# A helical minibinder against a putative amidase domain-containing protein

The surface covered by the binder on this putative amidase domain-containing protein consisted largely of loops, bordered by helical and strand residues. It presented aromatic and aliphatic side chains, accessible backbone groups and scattered charges. All structures and binding outcomes described here were predicted by modelling the complex, and none was measured.

Target sequence: MLTEYPLDPTSAVSYARRWAFGRNPAYYDFDPIGGDCTNFISQCIFAAGAVMNFTPDIGWYYISLNDRAAAWTGVEYFARFILTNTGAGPFGRLISSRELRTGDVVQLGNSQRFYHTLLVIGRQSGEVLVAAHSRNVFGAKLSDYSFTQLRCLRIDSARRYT

Starting binder: MSLKEEAKELMEELETRMNRLPRKHIEISERAAEREENDDDEDDEEDEKILEAMTKELSKLRVIYTIIYKKLKELDDDDDDDD

This is the structural model for those sequences.
């Protein structure tokens, strides 16, 4: 039976704090071959309590460098999975940037595509603060980034078989 | 029980089993990283063997999962297809 349960944003942020300036040896470092930003955020969501979805082509899972879902490491594939997942694993919805809170995910884009995935770790003096890989940050201001589009995802729930 | 129902039940069992391994893998990997910081090398070799075995097992299960998933999709498509 497929049941919904809440994810823990505190665990996601704790994971990001531990690994923002390093690389967890359980995972490959994708910086040399296209960027590690979405891989890092997937790790944070997994640390929040999500289970993997092993559906071929459209799932969200990581086994090794050569056996992983496109959604685990790809900016657009990640968003598509989160917004359409009816099976096991994390799922979510679009929100406005005004609603951003700890544990939300933001993606930065230009007029053509989204190219960066970041975790919201909180707010300070009205500023949204983020953690990310590619450029390693923990506590950088979202307003310091240059982008023309912003996609905000609330990922507060997951499903698992019980 | 129909073939489709049996396939769906097997998929659920595989999902459950496959989802036990990644978290355990990460727990072991993080523990090993902490031991390296504390200069304890003996357990690193055993941890690496366990981690490799878990990755290999999960990859094998994922191949089986994929085969069954594709067969289930063929059965669903055939049921809905009125050429």
């Amino acid at each position: 039976m497929l049941t919904e349960y809440p994810l823990d944003p505190t665990s996601a942020v704790s994971y990001a704090r531990r690994w923002a300036f390093g690389r967890n040896p359980a995972y490959y470092d994708f910086d040399p071959i296209g960027g590690d930003c979405t891989n890092f955020i997937s790790q944070c969501i997994f640390a929040a309590g999500a289970v993997m979805n092993f559906t071929p082509d459209i799932g969200w899972y990581y086994i090794s460098l050569n056996d992983r879902a496109a959604a685990w490491t790809g900016v657009e594939y990640f968003a598509r999975f989160i917004l359409t997942n009816t099976g096991a694993g994390p799922f979510g919805r679009l929100i406005s940037s005004r609603e951003l809170r700890t544990g939300d995910v933001v993606q930065l884009g230009n007029s053509q595509r989204f190219y960066h995935t970041l975790l919201v770790i909180g707010r300070q003096s009205g500023e949204v603060l983020v953690a990310a890989h590619s450029r390693n940050v923990f506590g950088a201001k979202l307003s310091d980034y240059s982008f023309t589009q912003l996609r905000c995802l609330r990922i507060d729930s997951a499903r698992r078989y019980t | 029980m129909s073939l489709k129902e049996e396939a769906k039940e097997l998929m659920e069992e595989l999902e459950t089993r496959m989802n036990r391994l990644p978290r355990k893998h990460i727990e072991i990997s993080e523990r090993a990283a902490e031991r390296e910081e504390n200069d304890d090398d003996e357990d690193d070799e055993e941890d690496e063997k366990i981690l490799e075995a878990m990755t290999k097992e999960l990859s094998k299960l994922r191949v089986i999962y994929t085969i069954i998933y594709k067969k289930l999709k063929e059965l669903d498509d055939d049921d809905d297809d009125d050429d």

The 83-residue binder met this surface with two helices. The first ran from target Y161, past target M52 and F46, to target R18. The second lay against the target loop spanning F54 to D67. Each variant was built on the best design so far and compared with it. Residues belong to the binder unless marked as the target's.

## N19→Q + P22→M + T55→M

The interaction made by the N19→Q + P22→M + T55→M variant was predicted to keep the strength of the starting design. Q19 retained the hydrogen bond to the target M52 backbone and also reached target F54, while both methionines contacted target I63. These gains may have been offset elsewhere, since R23 lost its bond to the target F46 backbone and E30 its salt bridge with target R18. The swaps were not retained.

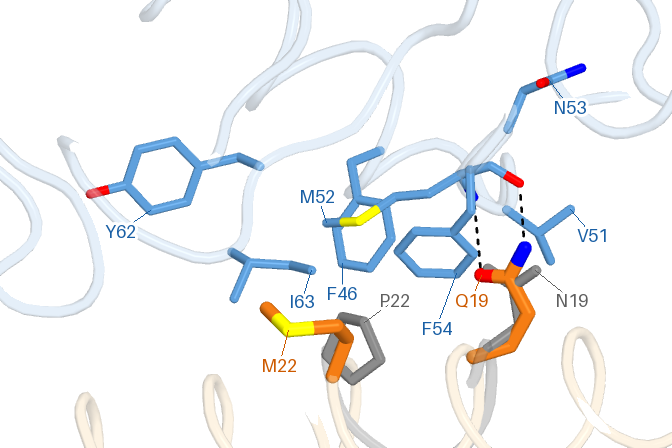
N19→Q and P22→M near target M52, F54 and I63, with old side chains in gray, new ones in orange and target residues in blue. In every panel, a dashed line is a polar contact in that particular model; the text counts only contacts that most of the models share.

## D39→G + S59→K + K70→Y

The complex bearing D39→G + S59→K + K70→Y was likely no tighter or looser than the starting one. K59 exchanged a hydrogen bond with target D67 for one with target S64, and Y70 made new contacts with target P56 and D57. Loop position 39 stayed clear of the target. E30 and E34 both lost their salt bridges with target R18, perhaps cancelling the gains, and the starting design remained in place.

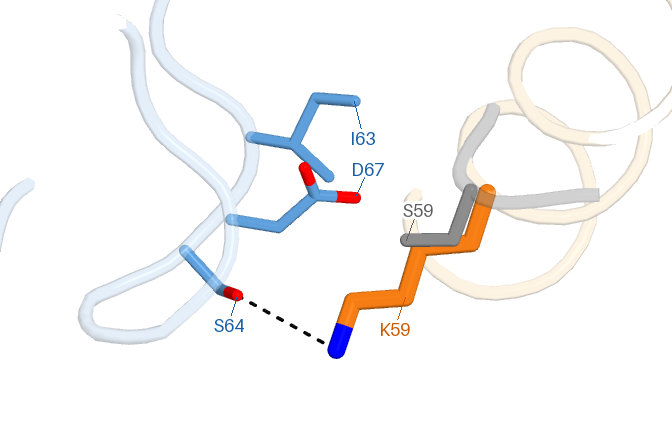
S59→K beside target I63, S64 and D67.

## E15→S + R20→E + Y65→F

Predicted engagement of the target by the E15→S + R20→E + Y65→F variant intensified, making it the best design so far. S15 still touched target Y161, and position 20 had no lasting contact before or after. F65 lay against target F54 and P56 as the tyrosine had, a nonpolar setting with little apparent need for a hydroxyl. E12 gained a hydrogen bond to the target M1 backbone, which may have helped. No single swap could be credited, and all three were carried forward.

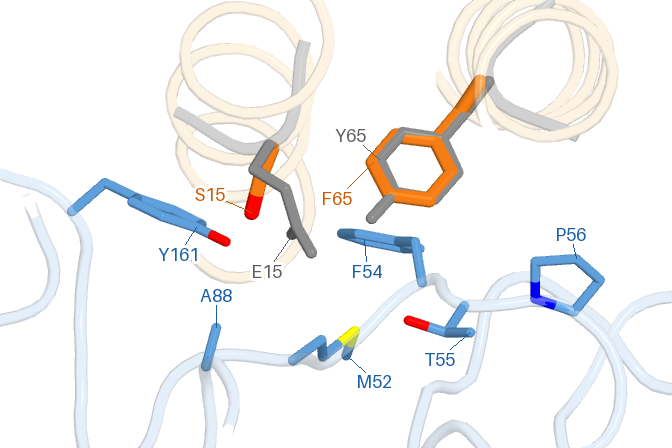
E15→S and Y65→F with target Y161, F54 and P56.

## E12→I + N19→S + E30→F

The modelled consequence of E12→I + N19→S + E30→F was weakened binding. I12 could not form the side-chain hydrogen bond to target M1, and the shorter S19 no longer reached target M52. F30 stayed against target W19 but gave up the salt bridge with target R18 and the hydrogen bond to target N24. The loss of polar contacts along the first helix was a plausible cause, and the variant was discarded.

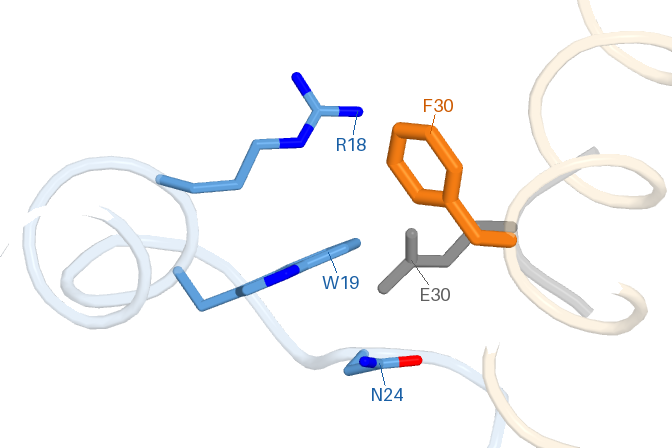
E30→F among target R18, W19 and N24.

## M18→V + N19→Q + L58→M + Y69→S

The interaction made by the M18→V + N19→Q + L58→M + Y69→S variant lost predicted strength against the best design so far. V18 kept contact with target F54, but M58 did not, and S69 only grazed target P56, where the tyrosine had covered target T55 and P56. Q19 now bonded to the backbone of target Y161 instead of target M52, unlike the earlier glutamine. Thinner coverage of the target loop may have contributed, and the swaps were dropped.

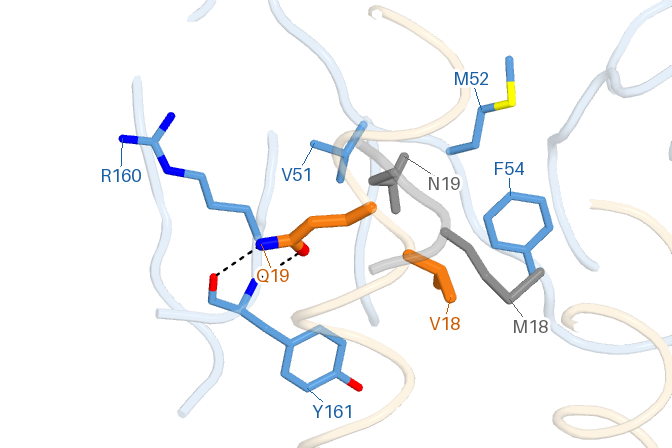
N19→Q and M18→V near target V51, M52, F54 and Y161.

## P22→N + S29→T + R62→E

With P22→N + S29→T + R62→E, the modelled complex was about as tight as with the best design so far, which was kept. R62 had touched target F54, Y61 and I63 and formed a salt bridge with target D67. E62 lost these contacts and put like charges close together. N22 left target F46 but bonded to the target Y62 backbone, and T29 kept only target A26. Either the new bond compensated, or the arginine mattered less than its contacts suggested.

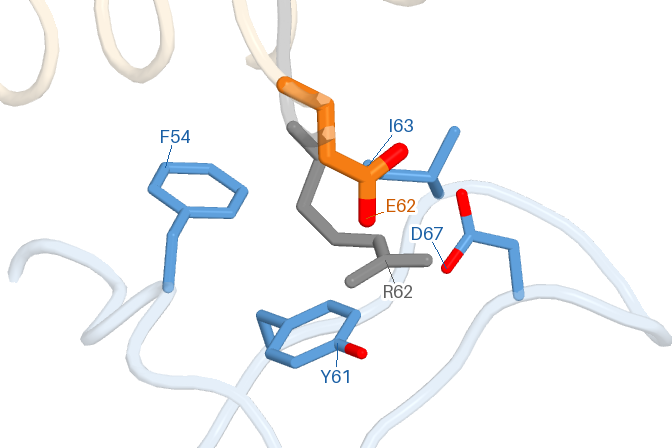
R62→E facing target F54, Y61, I63 and D67.

## E12→D + E30→D + L58→F + R62→F

Computed engagement by the E12→D + E30→D + L58→F + R62→F variant waned sharply, and it was set aside. D12 and F58 kept their predecessors' contacts. The shorter D30 still paired with target R18 but missed target W19 and N24, while F62 retained only target Y61. Because glutamate had been tolerated at position 62, the missing salt bridge there seemed an insufficient explanation. Reduced reach at position 30 or poorly fitting rings were possible causes.

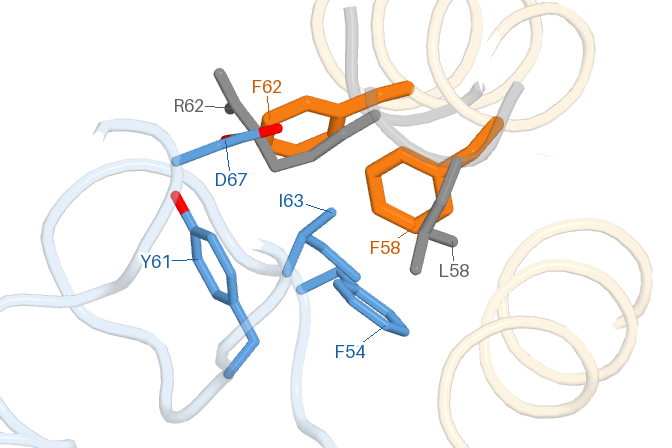
R62→F and L58→F against target F54, Y61, I63 and D67.

## S29→A + E30→Q + Y69→T

The expected consequence of S29→A + E30→Q + Y69→T was weaker binding, so none was retained. A29 preserved contact with target P25 and A26, whereas T69 kept target P56 but lost target T55. Q30, similar in size to glutamate but neutral, touched target W19 without bonding to target R18 or N24. This suggested a role for the carboxylate, although E12 also lost its bond to target M1.

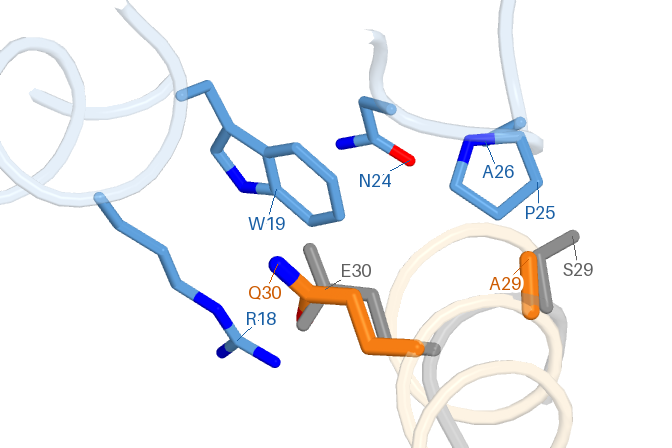
E30→Q and S29→A near target R18, W19, N24, P25 and A26.

## E12→D + P22→H + E30→D + T66→K

The E12→D + P22→H + E30→D + T66→K variant made a weaker predicted interaction than the best design so far and was dropped. H22 added a hydrogen bond to target Y27, and K66 traded contact with target P56 for a salt bridge with target D67. However, D12 lost the bond to target M1, and D30 again missed target N24. The new polar contacts apparently did not make up for what was lost.

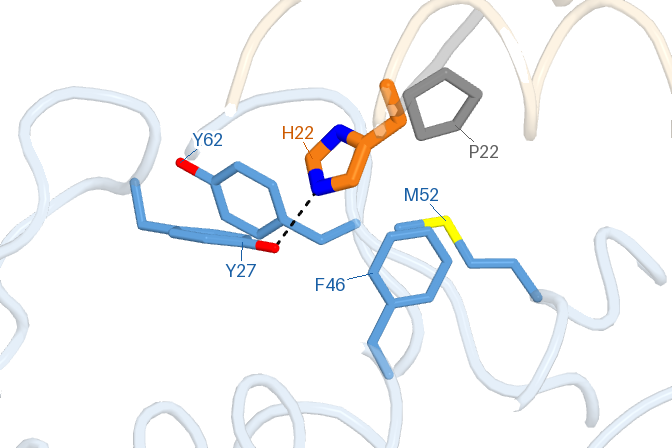
P22→H beside target Y27, F46 and M52.

## I26→V + T55→V + S59→K + R62→G

The complex bearing I26→V + T55→V + S59→K + R62→G was likely no different in tightness from that of the best design so far, which stayed unchanged. V26 kept target A26 and Y27 but fell short of target F46, and position 55 remained marginal. K59 gave up the bond to target D67 and leaned on target I63. G62 made no lasting contact, again suggesting that the arginine was dispensable.

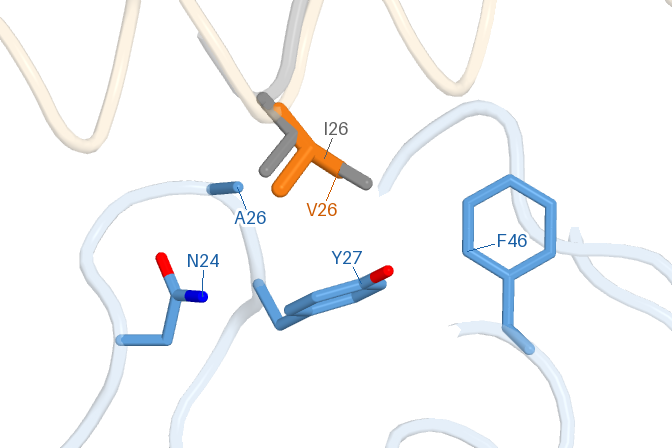
I26→V near target A26, Y27 and F46.

## E12→A + R23→K + E30→K + Y69→R

Predicted engagement by the E12→A + R23→K + E30→K + Y69→R variant fell steeply, and it was discarded. The binder could not be placed reliably, so its new contacts were unknown. R23 had bonded to the backbone of target F46 and A50, an arrangement that lysine's single amino group might not reproduce. K30 could also have repelled target R18, while the other swaps removed side chains that had engaged target M1, T55 and P56. These explanations remained conjectural.

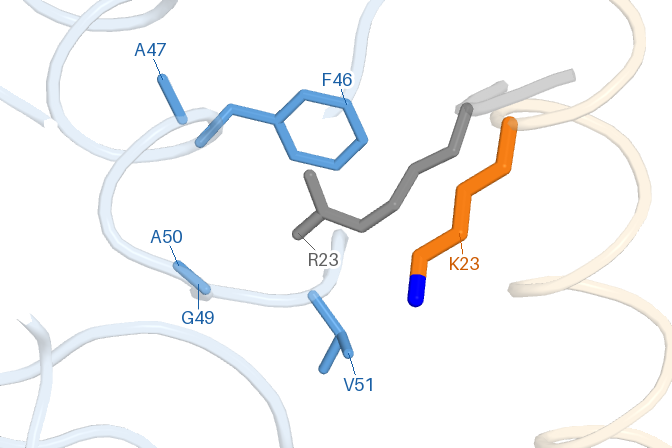
R23→K with target F46, G49 and A50.

## E12→L + M18→G + I26→V + F65→Y

The modelled effect of E12→L + M18→G + I26→V + F65→Y was to weaken binding, and the swaps were not kept. L12 stayed on target Y161 without bonding to target M1. G18 scarcely reached target F54, and glycine also tends to destabilize helices. Y65 lost target P56, while V26 behaved as in the earlier, tolerated variant. L58 also lost target F54, so reduced burial of that ring may have contributed.

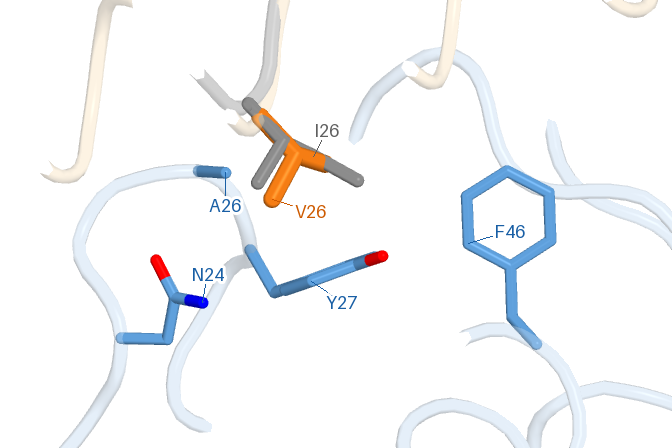
I26→V with target N24, A26, Y27 and F46.

## M18→L + E30→I + T55→Y + R62→H

The interaction made by the M18→L + E30→I + T55→Y + R62→H variant was predicted to be far weaker than that of the best design so far, and it was dropped. L18 kept target F54, Y55 settled against target I63 and S64, and H62 formed hydrogen bonds to target D67 and the target F54 backbone. I30 touched target W19 but could not bond to target R18 or N24. That loss was one candidate cause, though the contacts did not explain the size of the decline.

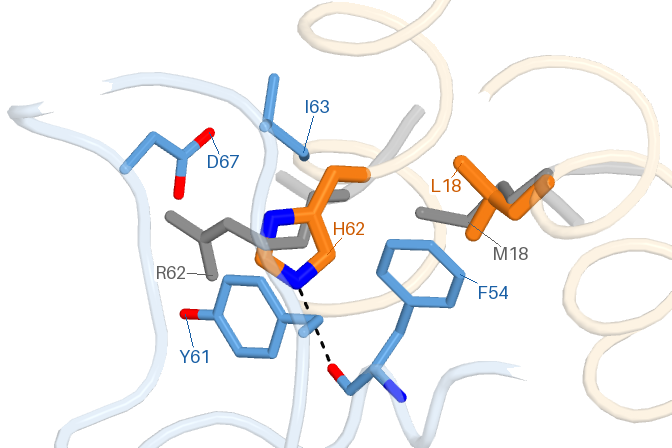
R62→H and M18→L around target F54, Y61, I63 and D67.

## T16→I + P22→A + I26→V + R62→K

The complex bearing T16→I + P22→A + I26→V + R62→K was likely tighter, and this variant became the best design so far, with all four swaps carried forward. I16 rested against target Y161, which threonine had only brushed. A22 and V26 lost target F46 but kept their other partners. K62 retained target F54, Y61 and I63, including the hydrogen bond to target Y61, without a salt bridge to target D67. Added nonpolar contact and the removal of a helix-distorting proline were plausible benefits, but neither was isolated.

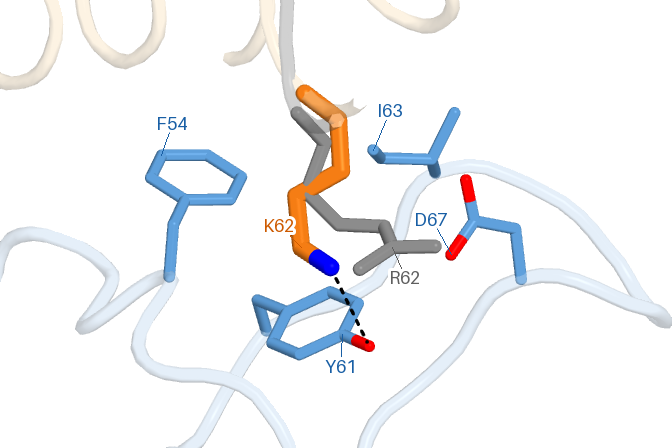
R62→K beside target F54, Y61, I63 and D67.

## M18→L + V26→G + K62→L + Y69→V

Computed engagement by the M18→L + V26→G + K62→L + Y69→V variant persisted unchanged, and the swaps were not adopted. L18 kept target F54, and L62 covered lysine's partners without the hydrogen bond. G26 lost its contacts, and V69 touched only target P56. New contacts from M11, H25 and A33 to target Y161, A26 and W19, respectively, may have compensated.

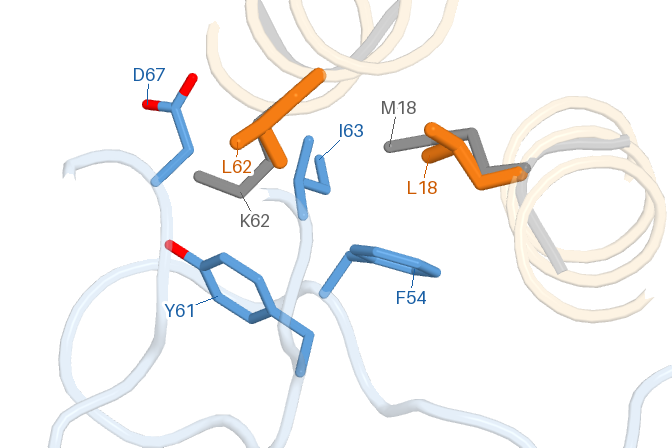
K62→L and M18→L near target F54, Y61 and I63.

## V26→K + E34→R + L58→A + S59→T

The predicted consequence of V26→K + E34→R + L58→A + S59→T was preserved binding, leaving the best design so far in place. K26 reached target Y15 and F46 instead of target A26 and Y27. A58 lost target F54, position 59 stayed peripheral, and R34 replaced a salt bridge with a like charge near target R18. H25 and A33 again gained contacts, but the tolerance of these losses was not clearly explained.

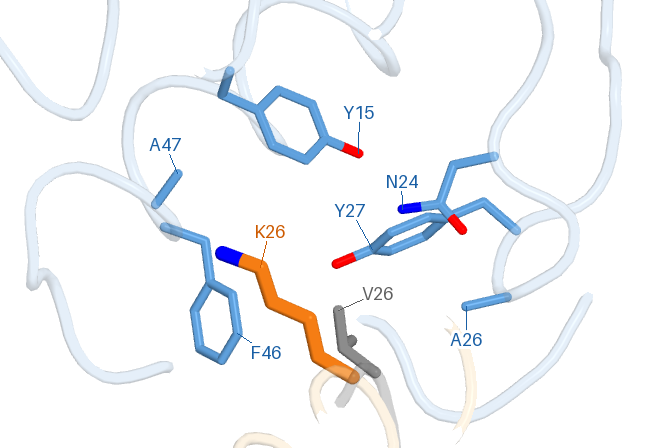
V26→K among target Y15, A26, Y27 and F46.

## The resulting design

The best design overall carried E15→S + T16→I + R20→E + P22→A + I26→V + R62→K + Y65→F. It was predicted to bind more strongly than the starting design, with a confidently modelled interface.

Final binder: MSLKEEAKELMEELSIRMNELARKHVEISERAAEREENDDDEDDEEDEKILEAMTKELSKLKVIFTIIYKKLKELDDDDDDDD

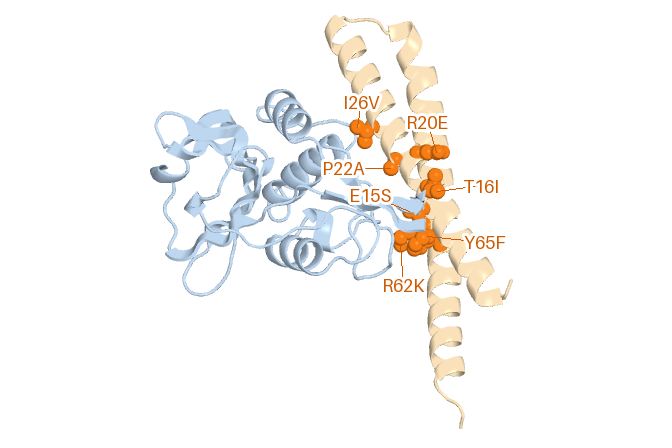
The whole final complex, with the target in pale blue, the binder in pale orange and the side chains that differ from the start as orange spheres.

## What the predictions favored on this target

The predictions favored polar anchors on the first helix: E12 at the target M1 backbone, N19 at the target M52 backbone, R23 at the backbone of target F46 and A50, and E30 beside target R18 and N24. Every variant replacing E12 or E30 fared worse, even with aspartate, although other swaps always accompanied them. Individual E30 bonds could lapse without penalty, and its salt bridge was absent from the final model, so the reason for that preference remained uncertain. The case for R23 rested on its contacts and one combined variant.

Around these anchors, the favored design used nonpolar or aromatic side chains: I16 on target Y161, A22 on target M52, M18, L58 and F65 on target F54, and Y69 on target T55 and P56. Positions 26, 59 and 62 accepted varied chemistry, and salt bridges from positions 34 and 62 appeared dispensable. Beyond replacing either anchoring glutamate, the predictions argued more tentatively against rings at position 62 and against stripping several contacts from target F54 and P56 at once.